User: The target is ribosomal RNA large subunit methyltransferase H from Parvularculaceae: MFRLSIAAAGKDRGTPTAEMTGTYLDRASGMARGLGIDGPSLHVIEAPKALSGPERQAREAELLLGAVPPGDGIILLEERGKNMKSRDIAALIEKHRDDGAGGLHFMIGGADGFGSALTKDHPQVRGTLSFGAATWPHMLCRVMLAEQLYRAMTLLAGHPYHRD

The starting minibinder is: SDLEEQFLAALKKGSRDEVRDLFNEARDAYQAAQDDEEGNEDAVALLEKLFVEMLKAFDGSGDPLDFVDFGN

Folding the sequences together gives this model.
């Protein structure tokens, strides 16, 4: 089965965005099984609170990398990443699945982002993604991504949720 | 807040242009508040609330990326 997930740094605080994130991932996973996709699932990591700055970023990167299988592909969600439309995100997932990849995992860094701790130089990183030029609150990025993964599943399945 | 009330009213009317413009106004307030710790928390809370309300209202009928001015 092709694995699909979000791996994110930072525990949520039970906000409406966190609940909505779960809702979209549940909908997406229900549809994904018919597409040969396992997930999408959410993996949350948390670096020790005593760490800060580059040390915290480095630990977050280690934990995020440990949350996904070795050899699976990674897409970094970052400010300077590629601006992709919903159809582009769906096509990206389809291509990796059809090429026989083990999985594709979208990563969201902690509050300060990835810094230099995890970049597209990493051998598992297959690309980058941005939701526009502006920075967004961390939990908003999660719910945006979860909705887009659900939308991608509907596009691949031919479900009429997405409309041009 | 006045922005929140206007946004919810725009959602009820189904006015996509007003929803987009008001959401982007909230985003701009968030960006402007990044150096002000108290203002930043309020701006984050507003932006998150507006996005959740937009998702509930458009549930299957619109793409949120079209409303957040994805950029070029």
């Amino acid at each position: 089965m092709f694995r699909l997930s979000i791996a994110a740094a930072g525990k949520d605080r039970g906000t409406p965005t966190a609940e909505m994130t779960g809702t979209y991932l549940d909908r997406a996973s229900g549809m994904a099984r018919g597409l040969g996709i396992d997930g999408p699932s959410l993996h949350v990591i948390e670096a020790p609170k005593a760490l800060s700055g580059p040390e915290r970023q480095a630990r977050e990167a280690e934990l995020l990398l440990g949350a996904v299988p070795p050899g699976d592909g990674i897409i970094l969600l970052e400010e300077r990443g590629k601006n992709m439309k919903s159809r582009d995100i769906a096509a990206l997932i389809e291509k990796h699945r059809d090429d026989g990849a083990g999985g594709l995992h979208f990563m969201i860094g902690g509050a300060d982002g990835f810094g230099s701790a995890l970049t597209k130089d990493h051998p598992q990183v297959r690309g980058t993604l941005s939701f526009g030029a502006a920075t967004w609150p961390h939990m908003l990025c999660r719910v945006m991504l979860a909705e887009q993964l659900y939308r991608a599943m509907t596009l691949l399945a031919g479900h009429p949720y997405h409309r041009d | 807040s006045d922005l929140e009330e206007q946004f919810l009213a725009a959602l009820k009317k189904g006015s996509r242009d007003e929803v987009r413009d008001l959401f982007n106004e909230a985003r701009d307030a968030y960006q402007a508040a990044q150096d002000d710790e108290e203002g930043n928390e309020d701006a984050v809370a507003l932006l998150e609330k507006l996005f959740v309300e937009m998702l509930k209202a458009f549930d299957g009928s619109g793409d949120p990326l079209d409303f957040v001015d994805f950029g070029n």

Where do they meet?

Expert: Binder helices 2, 3 and 4, and the loop between the last two, cover a largely hydrophobic target surface around Trp136, Pro137, Leu140 and Met144, bordered by polar Glu147, Gln148 and Arg151. All structures and binding changes here come from a model's predictions for each variant, not from measurements.

User: What do the binder mutations L55M, G60W and D63H do?

Expert: Predicted binding is about unchanged, so the starting design stays the parent sequence. Met55 in helix 3 adds contact with target Met20, while Trp60 in the loop finds no steady partner. Nearby His63 gives up the aspartate's salt bridge to target Arg151 and hydrogen bonds to Ser86 and Gln148. It also removes a negative charge beside target Glu147, which may offset that loss.

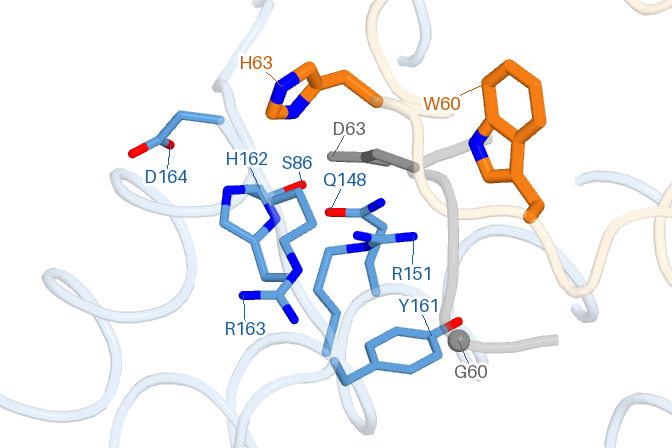
D63H and G60W near target Ser86, Gln148 and Arg151, with old side chains gray, new ones orange and target residues blue. These views use one predicted model apiece and draw its polar contacts as dashes; the description keeps to bonds found in a majority of the models.

User: And D59M with F70L?

Expert: This candidate is predicted to bind more weakly. In the loop, Met59 cannot keep the aspartate's salt bridge to target Arg27. In helix 4, Leu70 still meets target Phe131 but trades Asn83 for Gly132. Either mutation could be responsible.

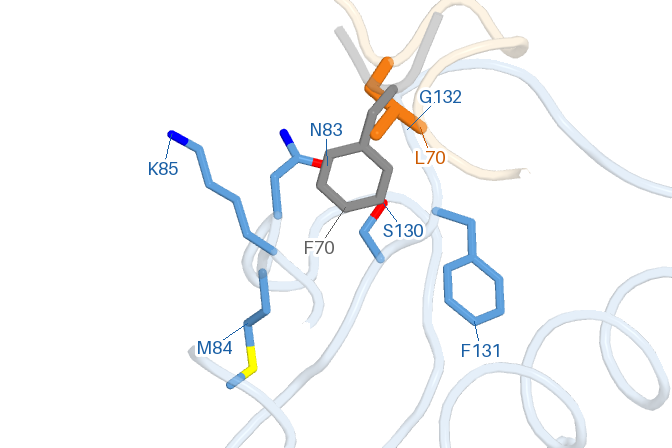
F70L beside target Asn83, Phe131 and Gly132.

User: What about S61Y, G62D and F70H?

Expert: They leave predicted binding much the same. In the loop, Tyr61 rests against target Arg163, and Asp62 keeps the backbone hydrogen bond to Arg151. His70 has no lasting target contact, suggesting that the phenylalanine's contacts are dispensable or compensated here.

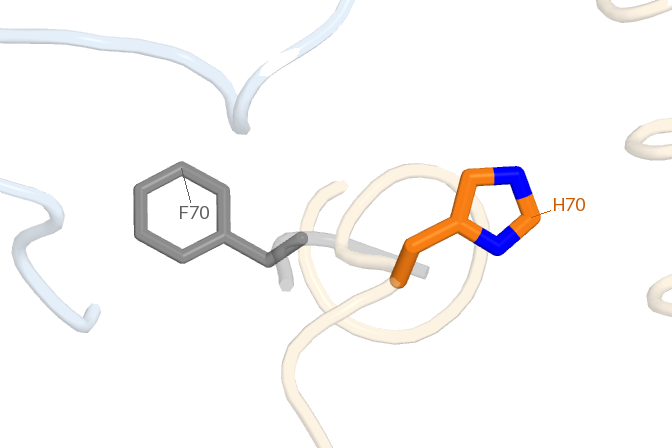
F70H, with the old binder overlaid on the new pose and no target residue close enough to draw.

User: How do L47M, E48F and D63A fare?

Expert: They are predicted to impair binding severely. In the parent sequence, helix 3 sets Leu47 against target Trp136, Pro137 and Leu140, and Glu48 against Thr17. The candidate cannot be placed reliably, so its contacts are unknown. Disturbing that hydrophobic fit while removing binder Asp63's polar bonds may be too much at once.

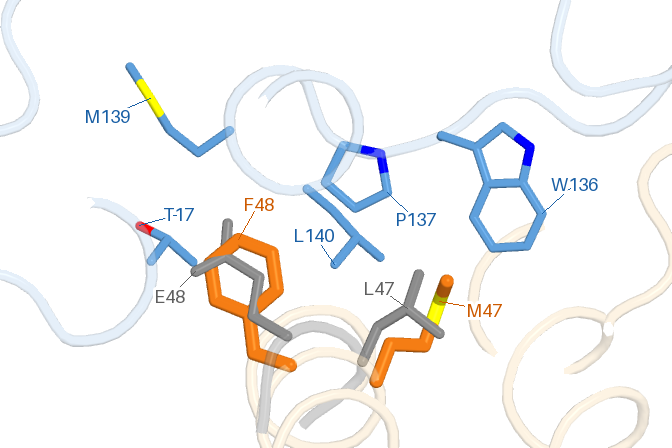
E48F and L47M near target Thr17, Trp136, Pro137 and Leu140.

User: What happens with Q31I and L65T?

Expert: Weaker binding is predicted. Position 31 in helix 2 only grazes the target either way. Leu65 in helix 4 lies against target Phe131 and Gln148, whereas the smaller, polar threonine makes only glancing contacts. Binder Asp63 also loses its hydrogen bond to target Gln148, so the leucine may help seat this region.

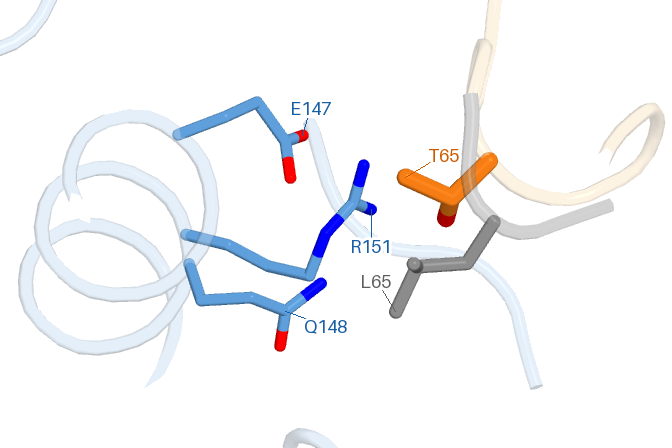
L65T near target Glu147, Gln148 and Arg151, with the old binder overlaid on the new pose.

User: And R27T with F51Q?

Expert: The pair is predicted to bind far more weakly, and its pose is uncertain. Binder Arg27 in helix 2 normally leans on target Trp136, and Phe51 in helix 3 covers Leu140, Val143 and Met144. Short threonine and polar glutamine probably suit these nonpolar surfaces poorly.

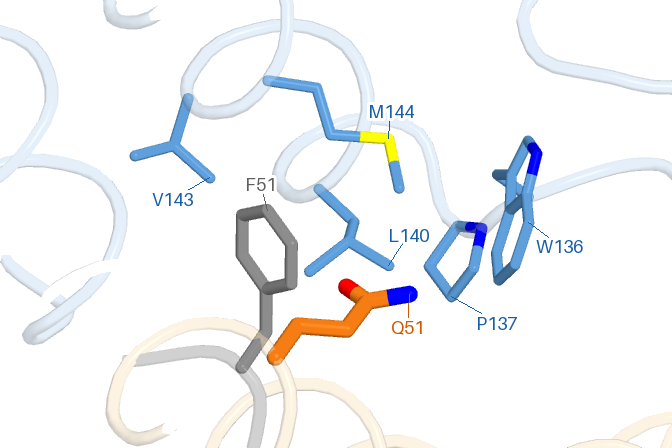
F51Q overlaid on the earlier pose, near target Leu140, Val143 and Met144.

User: What do F23E and G60A do?

Expert: They are predicted to impair binding greatly, leaving no dependable pose. Phe23 in helix 2 contacts target Trp136, and glutamate would put a charge against that ring. This seems the likelier cause, since loop residue Gly60 only brushes the target and accepted tryptophan earlier.

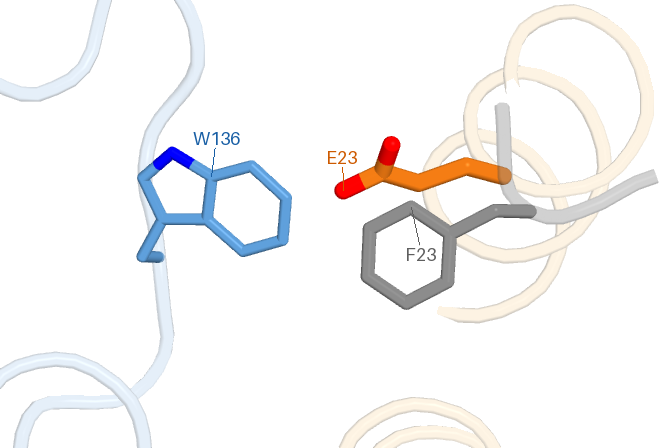
F23E beside target Trp136.

User: What about E48S and G62A?

Expert: Predicted binding holds roughly steady, and the parent sequence is still the starting design. Ser48 loosens the contact with target Thr17, apparently at little cost. Ala62 keeps the hydrogen bond to target Arg151, which uses the binder's backbone.

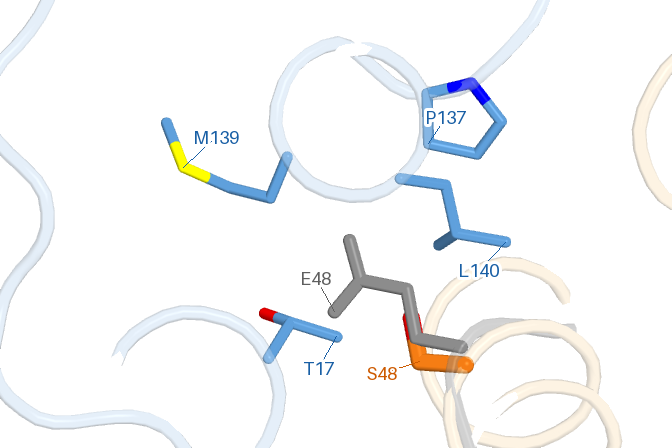
E48S near target Thr17 and Leu140.

User: How do G62L and V68I fare?

Expert: This candidate is predicted to bind more tightly and becomes the parent sequence. Leu62 retains the backbone hydrogen bond to target Arg151, and binder Gly60 gains one to the same arginine. In helix 4, Ile68 meets target Trp136 as valine did, with an extra carbon. A better-seated loop or fuller packing could explain the gain.

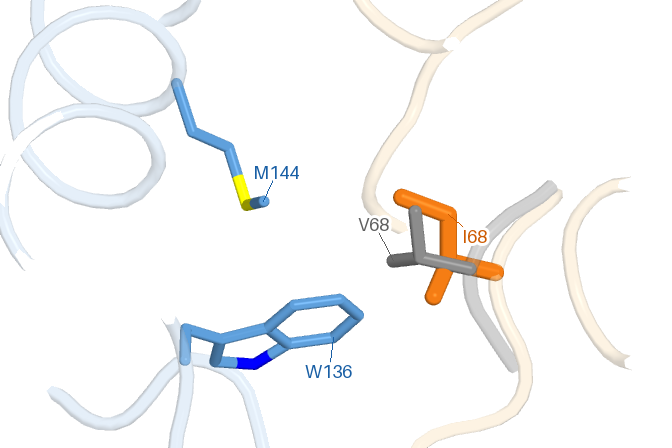
V68I near target Trp136 and Met144.

User: And R27Q, S61A and D63A?

Expert: Much weaker binding is predicted. Binder Gln27 stays on target Trp136 and adds a hydrogen bond to Thr135's backbone, while Ala61 loses only faint contacts. Ala63 still touches target Arg151 but forfeits the salt bridge and hydrogen bonds. That is the most visible loss, though the histidine candidate lost them without harm, so it may not be the whole explanation.

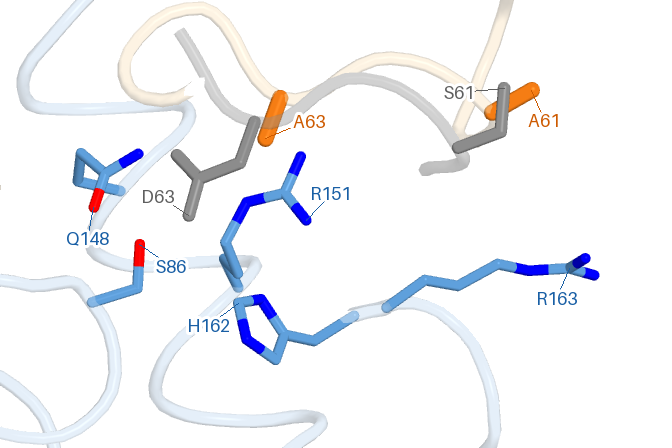
D63A and S61A near target Ser86, Gln148, Arg151 and Arg163.

User: What happens with R27K, V52I and D69Y?

Expert: They are predicted to improve binding, and all are carried into the parent sequence. Binder Lys27 preserves the contact with target Trp136. Ile52 in helix 3 keeps target Thr17 and exchanges Met20 for Pro16. In helix 4, where aspartate had no steady partner, Tyr69 lies against target Asn83 and hydrogen-bonds to it. That added reach may help, but no mutation is isolated.

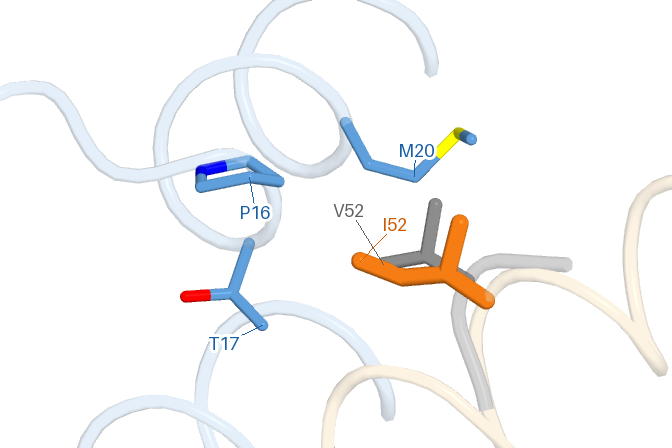
V52I near target Pro16, Thr17 and Met20.

User: What about L11I, F51L and P64V?

Expert: The candidate is predicted to bind more weakly. Position 11 in helix 1 stays off the interface. Leu51 retains target Leu140 but loses Val143 and Met144, and Val64 in helix 4 loses proline's contact with Glu147. Binder Gly60's hydrogen bond to target Arg151 also disappears, so the cost may be shared.

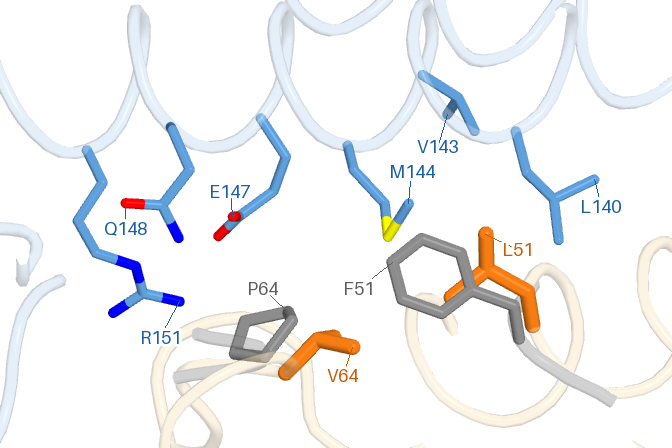
F51L and P64V near target Leu140, Val143, Met144 and Glu147.

User: And Q31N with F51L?

Expert: These are predicted to impair binding. Asn31 skims target Ala134 and Thr135 just as glutamine did. Leu51 reaches target Leu140 and Met144 but misses Val143, suggesting that this patch needs phenylalanine's broader ring.

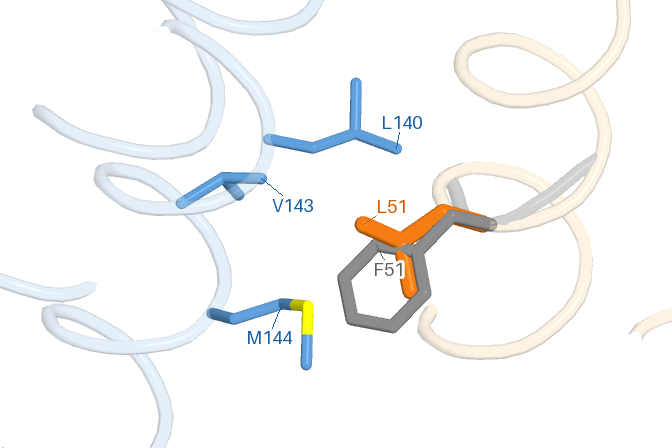
F51L against target Leu140, Val143 and Met144.

User: What do Q31I, V44L and F58M do?

Expert: They are predicted to weaken binding sharply. In helix 3, Leu44 keeps valine's contact with target Pro137, and Met58 loses a faint one with Arg163. Ile31 likewise loses only light contacts. These small differences do not explain so large a drop.

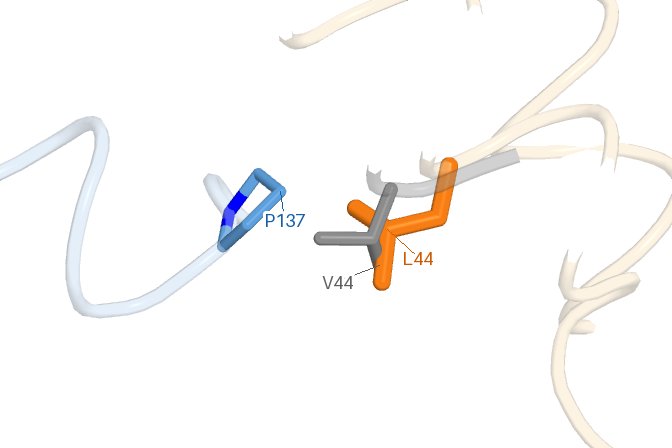
V44L beside target Pro137.

User: How do Y30V, Q34L and L62Q fare?

Expert: The prediction is weaker binding. In helix 2, Tyr30 spans target Trp136 and Pro137, whereas valine just brushes Pro137, and Leu34 drops a slight contact with Thr135. Gln62 keeps its backbone hydrogen bond. Losing the aromatic ring is a plausible cause.

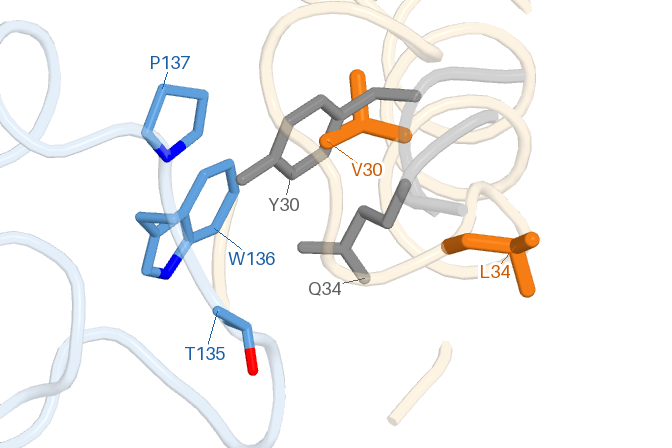
Y30V and Q34L near target Thr135, Trp136 and Pro137.

User: What about F51L with M54I?

Expert: This candidate is predicted to bind much more weakly. Leu51 again falls short of target Val143. Position 54 in helix 3 has no steady target contact with either residue, so any added cost may arise within the binder, perhaps from isoleucine's branched shape.

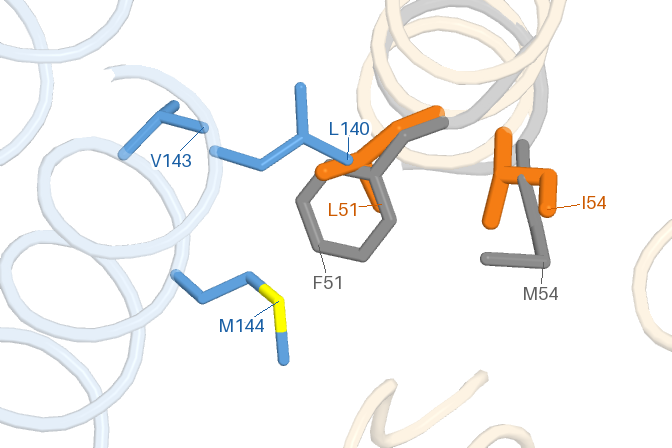
F51L and M54I with target Leu140, Val143 and Met144.

User: And Q34L with V44R?

Expert: Predicted binding stays about level, so the parent sequence is kept. Leu34 now rests on target Thr135, and Arg44 maintains the contact with Pro137, presumably through its nonpolar stem. Binder Gln31 gains a hydrogen bond to the backbone of target Thr135, without a net benefit.

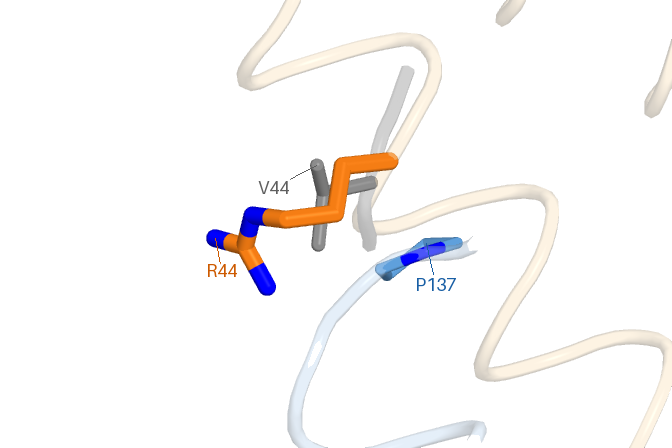
V44R beside target Pro137.

User: What happens with L47D and E48D?

Expert: They are predicted to impair binding drastically, and the pose becomes unreliable. Asp47 would put a charge where leucine meets target Trp136, Pro137 and Leu140. Since position 48 accepted serine, that is the likelier problem, though two aspartates could also destabilize helix 3.

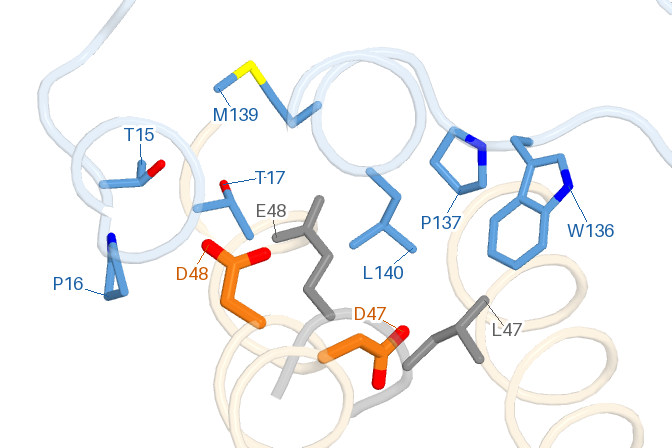
E48D and L47D near target Thr17, Trp136, Pro137 and Leu140.

User: Which design comes out best?

Expert: The one carrying R27K, V52I, G62L, V68I and D69Y, which is predicted to bind far more tightly than the starting design: SDLEEQFLAALKKGSRDEVRDLFNEAKDAYQAAQDDEEGNEDAVALLEKLFIEMLKAFDGSLDPLDFIYFGN

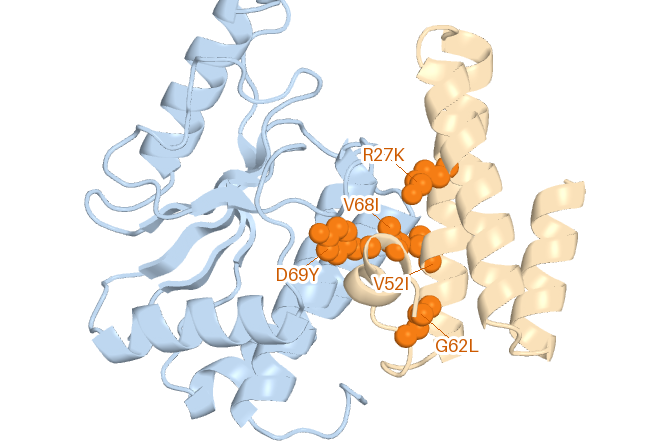
The final complex, with the target pale blue, the binder pale orange and side chains that differ from the start as orange spheres.

User: What does this target want from a binder?

Expert: The predictions favor hydrophobic coverage of target Trp136, Pro137 and Leu140, supplied by binder Phe23, Tyr30, Leu47 and Ile68, with the long side chain of Lys27 alongside. They favor an aromatic ring at binder position 51, spanning target Leu140, Val143 and Met144, and leucine at 65 against Phe131.

At the polar edge, the favored binder loop offers target Arg151 backbone hydrogen bonds from positions 60 and 62 and a salt bridge from Asp63, although histidine is tolerated at 63 in one combination. Binder Ile52 and Tyr69 extend the interface to target Pro16 and Asn83.

The predictions argue against charges at binder positions 23 and 47, smaller side chains at 30, 51 and 65, and alanine at 63. Because the mutations come in groups, each single-position preference remains an inference.